Researcher: The target is methylated-DNA--[protein]-cysteine S-methyltransferase from Anaerococcus, possibly a single domain of it: MKYAFYKSRIGILKFSYDKKIESISLVKKSNALSERTPATDKVFGQIEEYLRGERKEFTIYDLLEIMGTDFQKEVIKELRNIPYGEKSTYKKVAKNINRKKATRAVANAIGRNPFFIIYPCHRVIRSDGKIGGFAYGVEVKRFLLKLES

The starting antibody Fv is: VH: EVQLQESGPSLVKPSQTLSLTCSVTGDSITYSFYSWIRKFPGNKLEYMGYIIDTGYANYHPSLKSRISITRDTSKNQHYLQLSSVTTEDTATYYCANNNLFYWGEGTLVTVSA VL: DIVLTQSPATLSVTPGDSVSLSCRASQSISYFLHWYQQKSHESPRLLIKYARRSISGIPSRFSGSGSGTDFTLSINSVETEDFGMYFCQQNLGHPYTFGGGTKLEIK

Predicted structure:
């Protein structure tokens, strides 16, 4: 497993990759060797464009590999169907993947999303309209929602 | 509720720099994106550009050599400067938030000798 | 630049009529098309975002449809306060652009 680190306006992004990029996370500091590649540079470049408001759709999905169970992959792929500037709910995501009774398990899978921003877990809120949780803190989620609003 | 108000001179001579201020109330510009738009005589609208909270600005390519959008977060204001104006820059100038939900009232700027 | 072509340029109607305003993009803009109303001496007001998303405080008689290159704003039963200019705007491609507008006027 190799890593690449990038500074951004929301903090340090940590890319974890082998052949393809397997996760992108937000960390407080770089604590491993940073080995940037053309692929990690391209994906980071699109994230930076998104954070500047310049990019609203991504074209780099073929550089990513979603690791995990079939259920987790199904949930994460459904996030991509939530349009830019829209919000969905945990219940609606569960319904859309034909798992109406699994809303808590869907929420847990969303919380373990390996590709925040690119697979837009920040667009999923509670049915009562409250923002809900976020792996990297509610303030980051609030920023991303405001960016798209 | 977010409110935006444009201010600045209503008359500018050719070759001078047009300078406008957008004052924002009801939201902090620290975490917001703000835009400038102008409406020409004849109802043509042009998106001029925007600025984000880091100071990064994105400009219409035709204006890129003459335009500057800046901000002062302590005053909750952002600014438009357009250099080397001609009569073709006569327009009503608006500031708006980045999703264009909230627009200022607009200010007419006439460029004439 | 992505050109937005609005038609018709002017639409004359009687209050109570239902109307449709067209916006056509020179290339696909997916759903990144927004509709604005501007009355005389007023600022533009957002009516519809992302092709068909309703805006809080906008009367339900306004609706949007379309995707890709062809978009429609519909007004069901026009009211006297609806007369004015209507603009479409895209924010997918830089520079962002507006349509030339449709004037909705009383017959």
């Amino acid at each position: 497993m190799k890593y690449a680190f990038y500074k951004s306006r929301i903090g340090i992004l940590k890319f974890s990759y082998d052949k393809k990029i397997e996760s992108i996370s937000l960390v407080k500091k770089s604590n491993a060797l940073s080995e940037r590649t053309p692929a990690t540079d391209k994906v980071f470049g699109q994230i930076e464009e998104y954070l500047r408001g310049e990019r609203k759709e991504f074209t780099i999905y073929d550089l990513l590999e979603i690791m995990g169970t079939d259920f987790q992959k199904e949930v994460i792929k459904e996030l991509r169907n939530i349009p830019y500037g829209e919000k969905s709910t945990y219940k609606k995501v569960a319904k859309n993947i034909n798992r109406k009774k699994a809303t808590r398990a869907v929420a847990n899978a969303i919380g373990r999303n390996p590709f925040f921003i690119i697979y837009p877990c920040h667009r999923v809120i509670r049915s009562d309209g409250k923002i809900g949780g976020f792996a990297y803190g509610v303030e980051v989620k609030r920023f991303l929602l405001k960016l798209e609003s | 509720e977010v409110q935006l108000q444009e201010s600045g001179p209503s008359l500018v001579k050719p070759s001078q720099t047009l300078s406008l201020t957008c004052s924002v109330t009801g939201d902090s510009i620290t975490y917001s994106f703000y835009s400038w738009i102008r409406k020409f005589p004849g109802n043509k609208l042009e998106y001029m550009g925007y600025i984000i909270d880091t100071g990064y600005a994105n400009y219409h390519p035709s204006l890129k050599s003459r335009i500057s959008i800046t901000r002062d977060t302590s005053k909750n204001q952002h600014y438009l400067q357009l250099s080397s104006v001609t009569t073709e820059d006569t327009a009503t100038y608006y500031c708006a938030n980045n999703n264009l939900f909230y627009w200022g009232e607009g200010t007419l700027v006439t460029v004439s000798a | 630049d992505i050109v937005l072509t609005q038609s018709p340029a002017t639409l004359s109607v009687t209050p109570g009529d239902s109307v449709s305003l067209s916006c056509r993009a020179s290339q696909s803009i997916s759903y990144f098309l927004h509709w604005y109303q501007q009355k005389s001496h007023e600022s533009p007001r957002l009516l519809i975002k992302y092709a068909r998303r309703s805006i809080s405080g906008i009367p339900s008689r306004f609706s949007g449809s379309g995707s890709g290159t062809d978009f429609t704003l519909s007004i069901n039963s026009v009211e006297t306060e609806d007369f004015g200019m209507y603009f479409c705007q895209q924010n997918l491609g830089h520079p962002y652009t507006f349509g030339g507008g449709t004037k909705l006027e009383i017959k």

How does it sit?

Modeller: All structures and outcomes here are computed predictions, not laboratory measurements. Numbering is sequential along each chain, not an antibody scheme, and residues without a chain label are the target's.

The heavy chain's second loop meets R9, R52 and E54, its first reaches K146, and its third touches S149. The light chain covers the loop from P83 to E86 and shares the stretch from G53 to E57.

Researcher: What happens with heavy-chain Y56→P/N99→Y?

Modeller: The tyrosine lies against R52 and E54, hydrogen-bonding to the latter, while the asparagine bonds to the S149 backbone. The mutant is predicted to destabilize the complex greatly. No reliable pose emerges. Proline may distort the loop as well as remove its contacts, but neither mutation can be blamed alone.

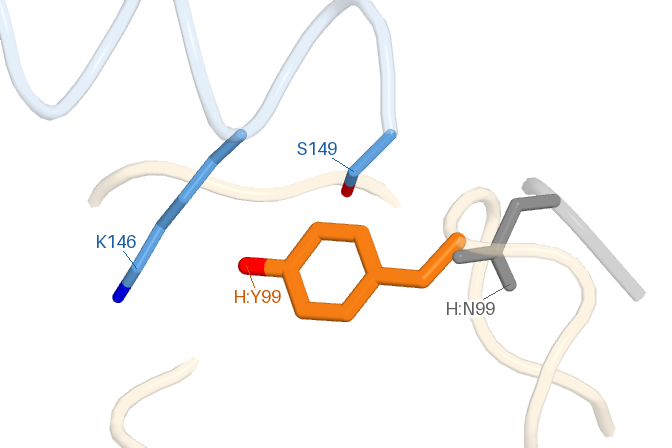
Heavy-chain N99→Y near K146 and S149, with the old side chain gray, the new one orange and target residues blue. Throughout, dashed lines are the polar contacts of just the one model drawn; the discussion ignores those that don't recur across predictions.

Researcher: And light-chain N91→K?

Modeller: The asparagine rests against K56 and bonds to it through its own backbone. Lysine is predicted to be advantageous, so this mutant becomes the parent for subsequent mutations. It keeps only the backbone bond. Elsewhere, heavy-chain Y50 gains a bond to E54 and heavy-chain I52 meets R9, while some contacts with K146, E57 and E54 disappear. The benefit may come from this resettling.

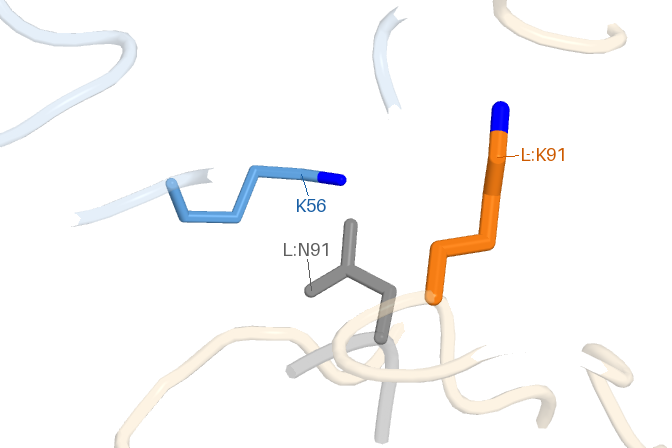
Light-chain N91→K beside K56.

Researcher: What about light-chain F32→P?

Modeller: The ring sits against K56 and Y84. Replacing it is predicted to be severely damaging. The mutant has no dependable pose; proline probably cannot fill that space and may bend the loop.

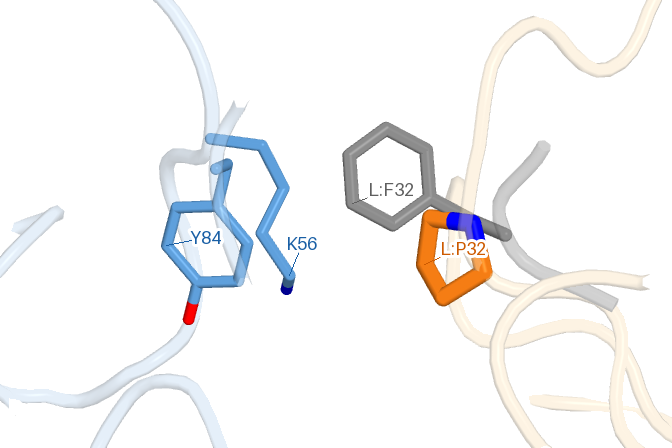
Light-chain F32→P, overlaid on the parent's pose, with K56 and Y84.

Researcher: How does heavy-chain Y31→V fare?

Modeller: This tyrosine contacts I10 and F143, and its backbone bonds to R9. Valine is predicted to destabilize the complex sharply. It makes only a backbone bond to K146, and heavy-chain I52 loses R9. Valine seems too short for this hydrophobic patch.

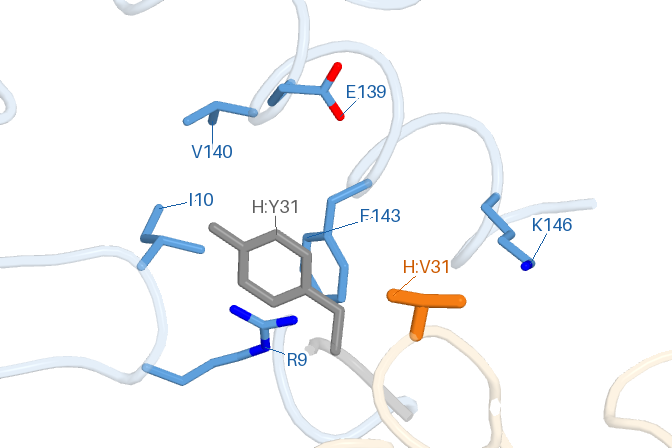
Heavy-chain Y31→V with R9, I10, F143 and K146.

Researcher: And heavy-chain Y31→F/D53→F?

Modeller: That changes the same tyrosine plus an aspartate salt-bridged to R9. The pair is predicted to be highly damaging, and its placement is uncertain. Since phenylalanine preserves the tyrosine's ring, the lost charge is the likelier cause, though this mutant cannot separate them.

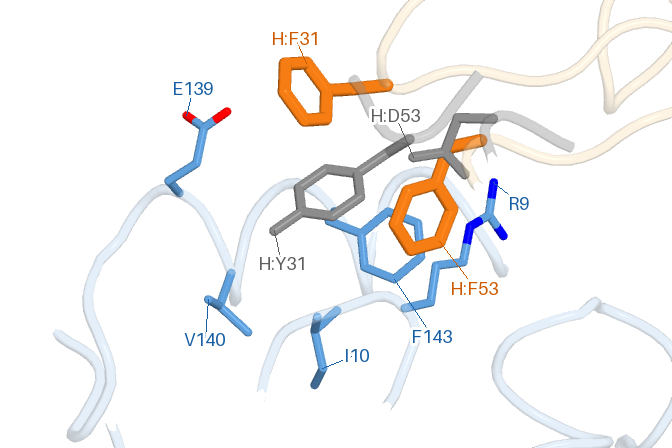
Heavy-chain Y31→F/D53→F, overlaid on the parent's pose, near R9, I10 and F143.

Researcher: What does light-chain S30→K do?

Modeller: The serine has no consistent contact with the target. Lysine is predicted to stabilize the complex and is carried forward. It lies against E57 and forms a salt bridge, suggesting that its length and positive charge recruit an acid that serine cannot reach.

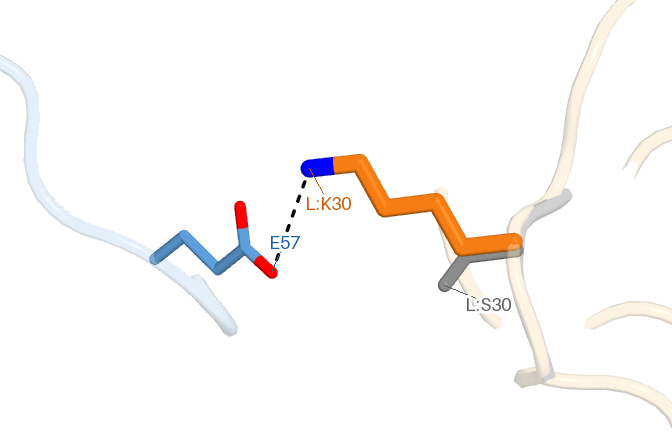
Light-chain S30→K beside E57.

Researcher: And heavy-chain D27→P?

Modeller: The aspartate forms a salt bridge with K146. The mutation is predicted to destabilize the complex substantially. With no trustworthy pose, either the missing charge or proline's constrained backbone could be responsible.

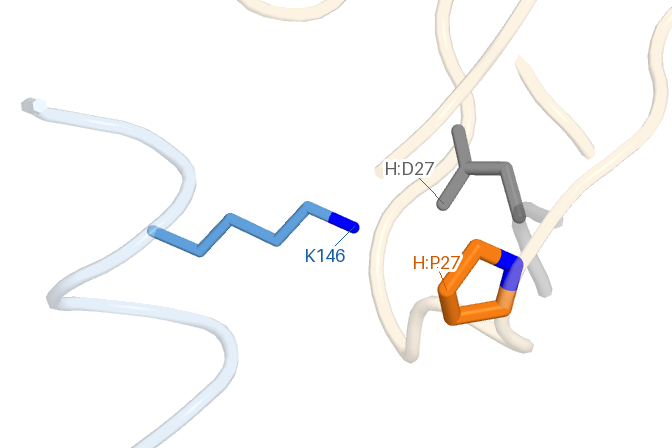
Heavy-chain D27→P, overlaid on the parent's pose, near K146.

Researcher: What comes of heavy-chain Y31→W/N99→T?

Modeller: The tyrosine engages R9, I10 and F143; the asparagine now only grazes S149. The pair is predicted to be tolerated, with no real gain, so the parent stays. Tryptophan bonds to the R9 backbone and covers I10, E139, V140 and F143, while threonine rests on S149. The patch apparently accepts a larger ring, but more contact need not mean a better design.

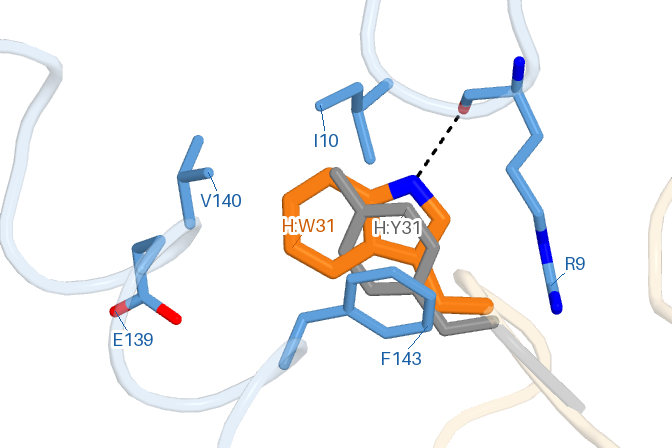
Heavy-chain Y31→W among R9, I10, E139, V140 and F143.

Researcher: How about heavy-chain S32→D?

Modeller: The serine's backbone bonds to R9. Aspartate is predicted to be roughly neutral and is not kept. It touches K146, and other residues gain contacts with K146, L147 and Y84, but heavy-chain Y31 leaves R9, I10 and F143. The gains and losses plausibly cancel.

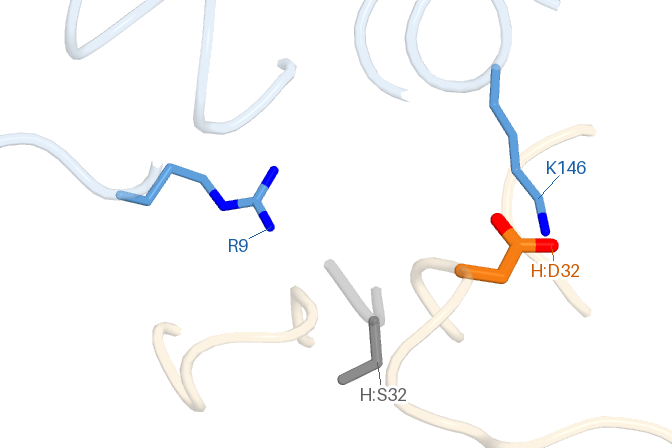
Heavy-chain S32→D with R9 and K146.

Researcher: And heavy-chain D53→N?

Modeller: This swaps R9's salt-bridge partner for a similarly sized amide. It is predicted to be very damaging. Asparagine contacts F143 instead, and heavy-chain Y31 again loses its partners, despite new heavy-chain contacts with F143, K146 and L147. The negative charge probably anchors this region on R9, which also fits the phenylalanine mutant.

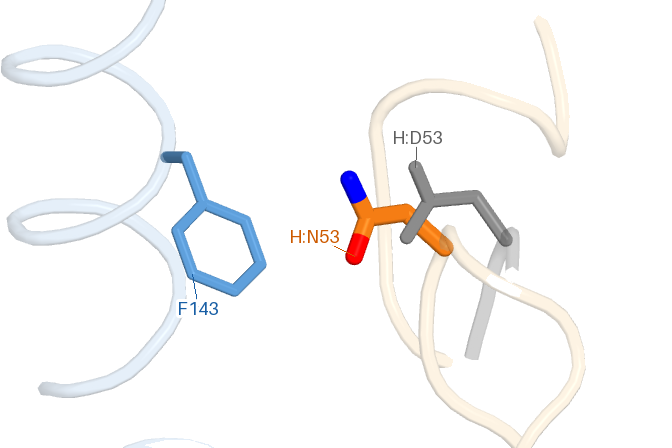
Heavy-chain D53→N near F143, with the parent overlaid on the mutant's pose.

Researcher: What about light-chain Y50→M?

Modeller: The tyrosine lies over Y84 and G85 and bonds to the E148 backbone. Methionine is predicted to destabilize the complex greatly. No convincing pose results; a flexible thioether presumably replaces neither the flat ring nor its hydroxyl.

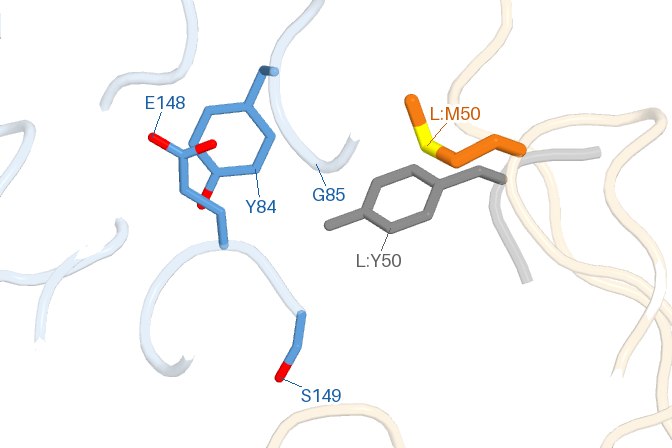
Light-chain Y50→M with Y84, G85, E148 and S149.

Researcher: And heavy-chain I52→K/light-chain R53→N?

Modeller: The isoleucine touches R9 and R52, while the light-chain arginine pairs with E86 and bonds to the G85 backbone. Together the mutations are predicted to be severely damaging, leaving the pose unresolved. Lysine between two arginines may be repelled, and asparagine cannot form the salt bridge, but their shares are unknown.

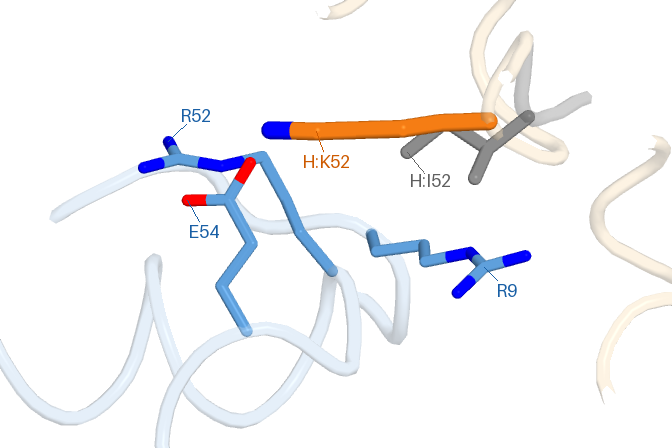
Heavy-chain I52→K, overlaid on the parent's pose, near R9, R52 and E54.

Researcher: How does light-chain H94→F/Y96→W fare?

Modeller: The histidine has no lasting contact in this parent; the tyrosine bonds to K56 and the G53 backbone. The pair is predicted to stabilize the complex and joins the parent. Both new rings lie against E54, and tryptophan also covers G53. Heavy-chain Y50 gains a bond to R52, while heavy-chain Y56 loses its bond to E54. Broader packing may outweigh the lost hydrogen bonds, though neither mutation earns separate credit.

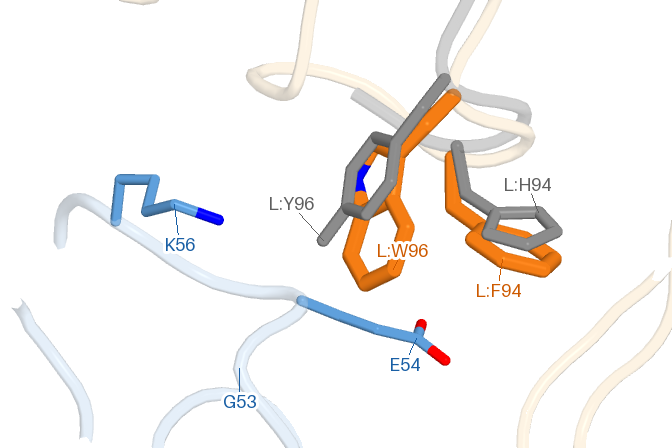
Light-chain H94→F/Y96→W with G53, E54 and K56.

Researcher: And light-chain Y50→G?

Modeller: The tyrosine still touches Y84 and bonds to the E148 backbone. Glycine is predicted to be highly damaging, so the parent stands. It makes no persistent contact, suggesting, as methionine does, that the ring, its hydroxyl or both matter.

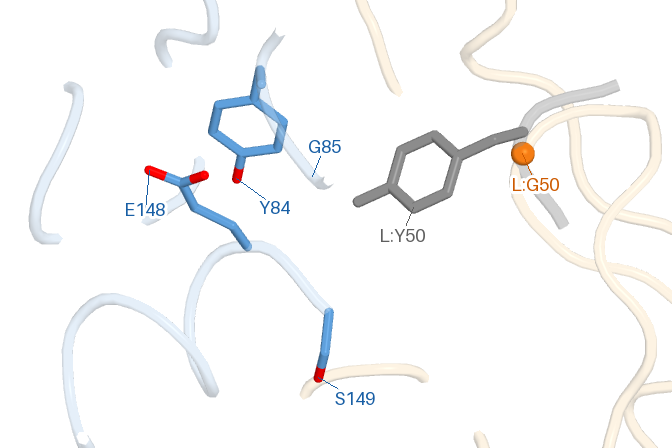
Light-chain Y50→G with Y84, G85, E148 and S149.

Researcher: Which design comes out best overall?

Modeller: The one carrying light-chain S30→K/N91→K/H94→F/Y96→W. It is predicted to be far better than the start, with a confidently modelled interface: VH: EVQLQESGPSLVKPSQTLSLTCSVTGDSITYSFYSWIRKFPGNKLEYMGYIIDTGYANYHPSLKSRISITRDTSKNQHYLQLSSVTTEDTATYYCANNNLFYWGEGTLVTVSA VL: DIVLTQSPATLSVTPGDSVSLSCRASQSIKYFLHWYQQKSHESPRLLIKYARRSISGIPSRFSGSGSGTDFTLSINSVETEDFGMYFCQQKLGFPWTFGGGTKLEIK

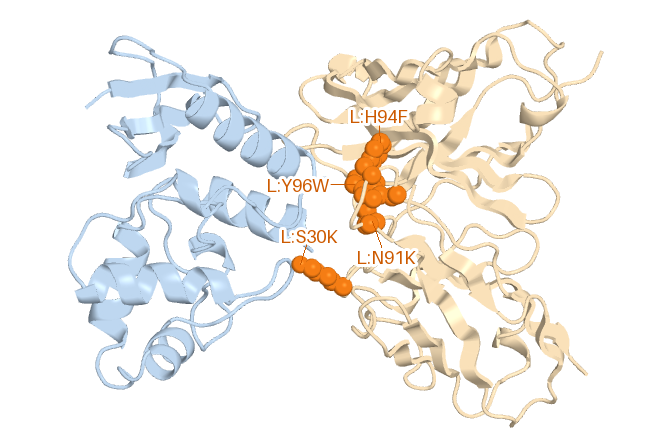
The whole final complex, target pale blue and binder pale orange, with side chains that differ from the start as orange spheres.

Researcher: What does this target want from a binder?

Modeller: The predictions favor complementary charges: heavy-chain D53 at R9, light-chain K30 at E57 and, less certainly, light-chain R53 at E86. They also favor aromatic side chains at heavy-chain 31 against I10 and F143, at light-chain 32 and 50 around Y84, and jointly at light-chain 94 and 96 over G53 and E54. Heavy-chain Y50, I52 and Y56 supply the modelled packing around R52, and lysine at light-chain 91 seems to help indirectly.

They argue against neutralizing heavy-chain 53, stripping away the contacting rings, or putting proline at the loop positions tried. Positive charge between R9 and R52 also looks risky. Extra contacts appear to offer little when they pull the heavy chain off R9, I10 and F143.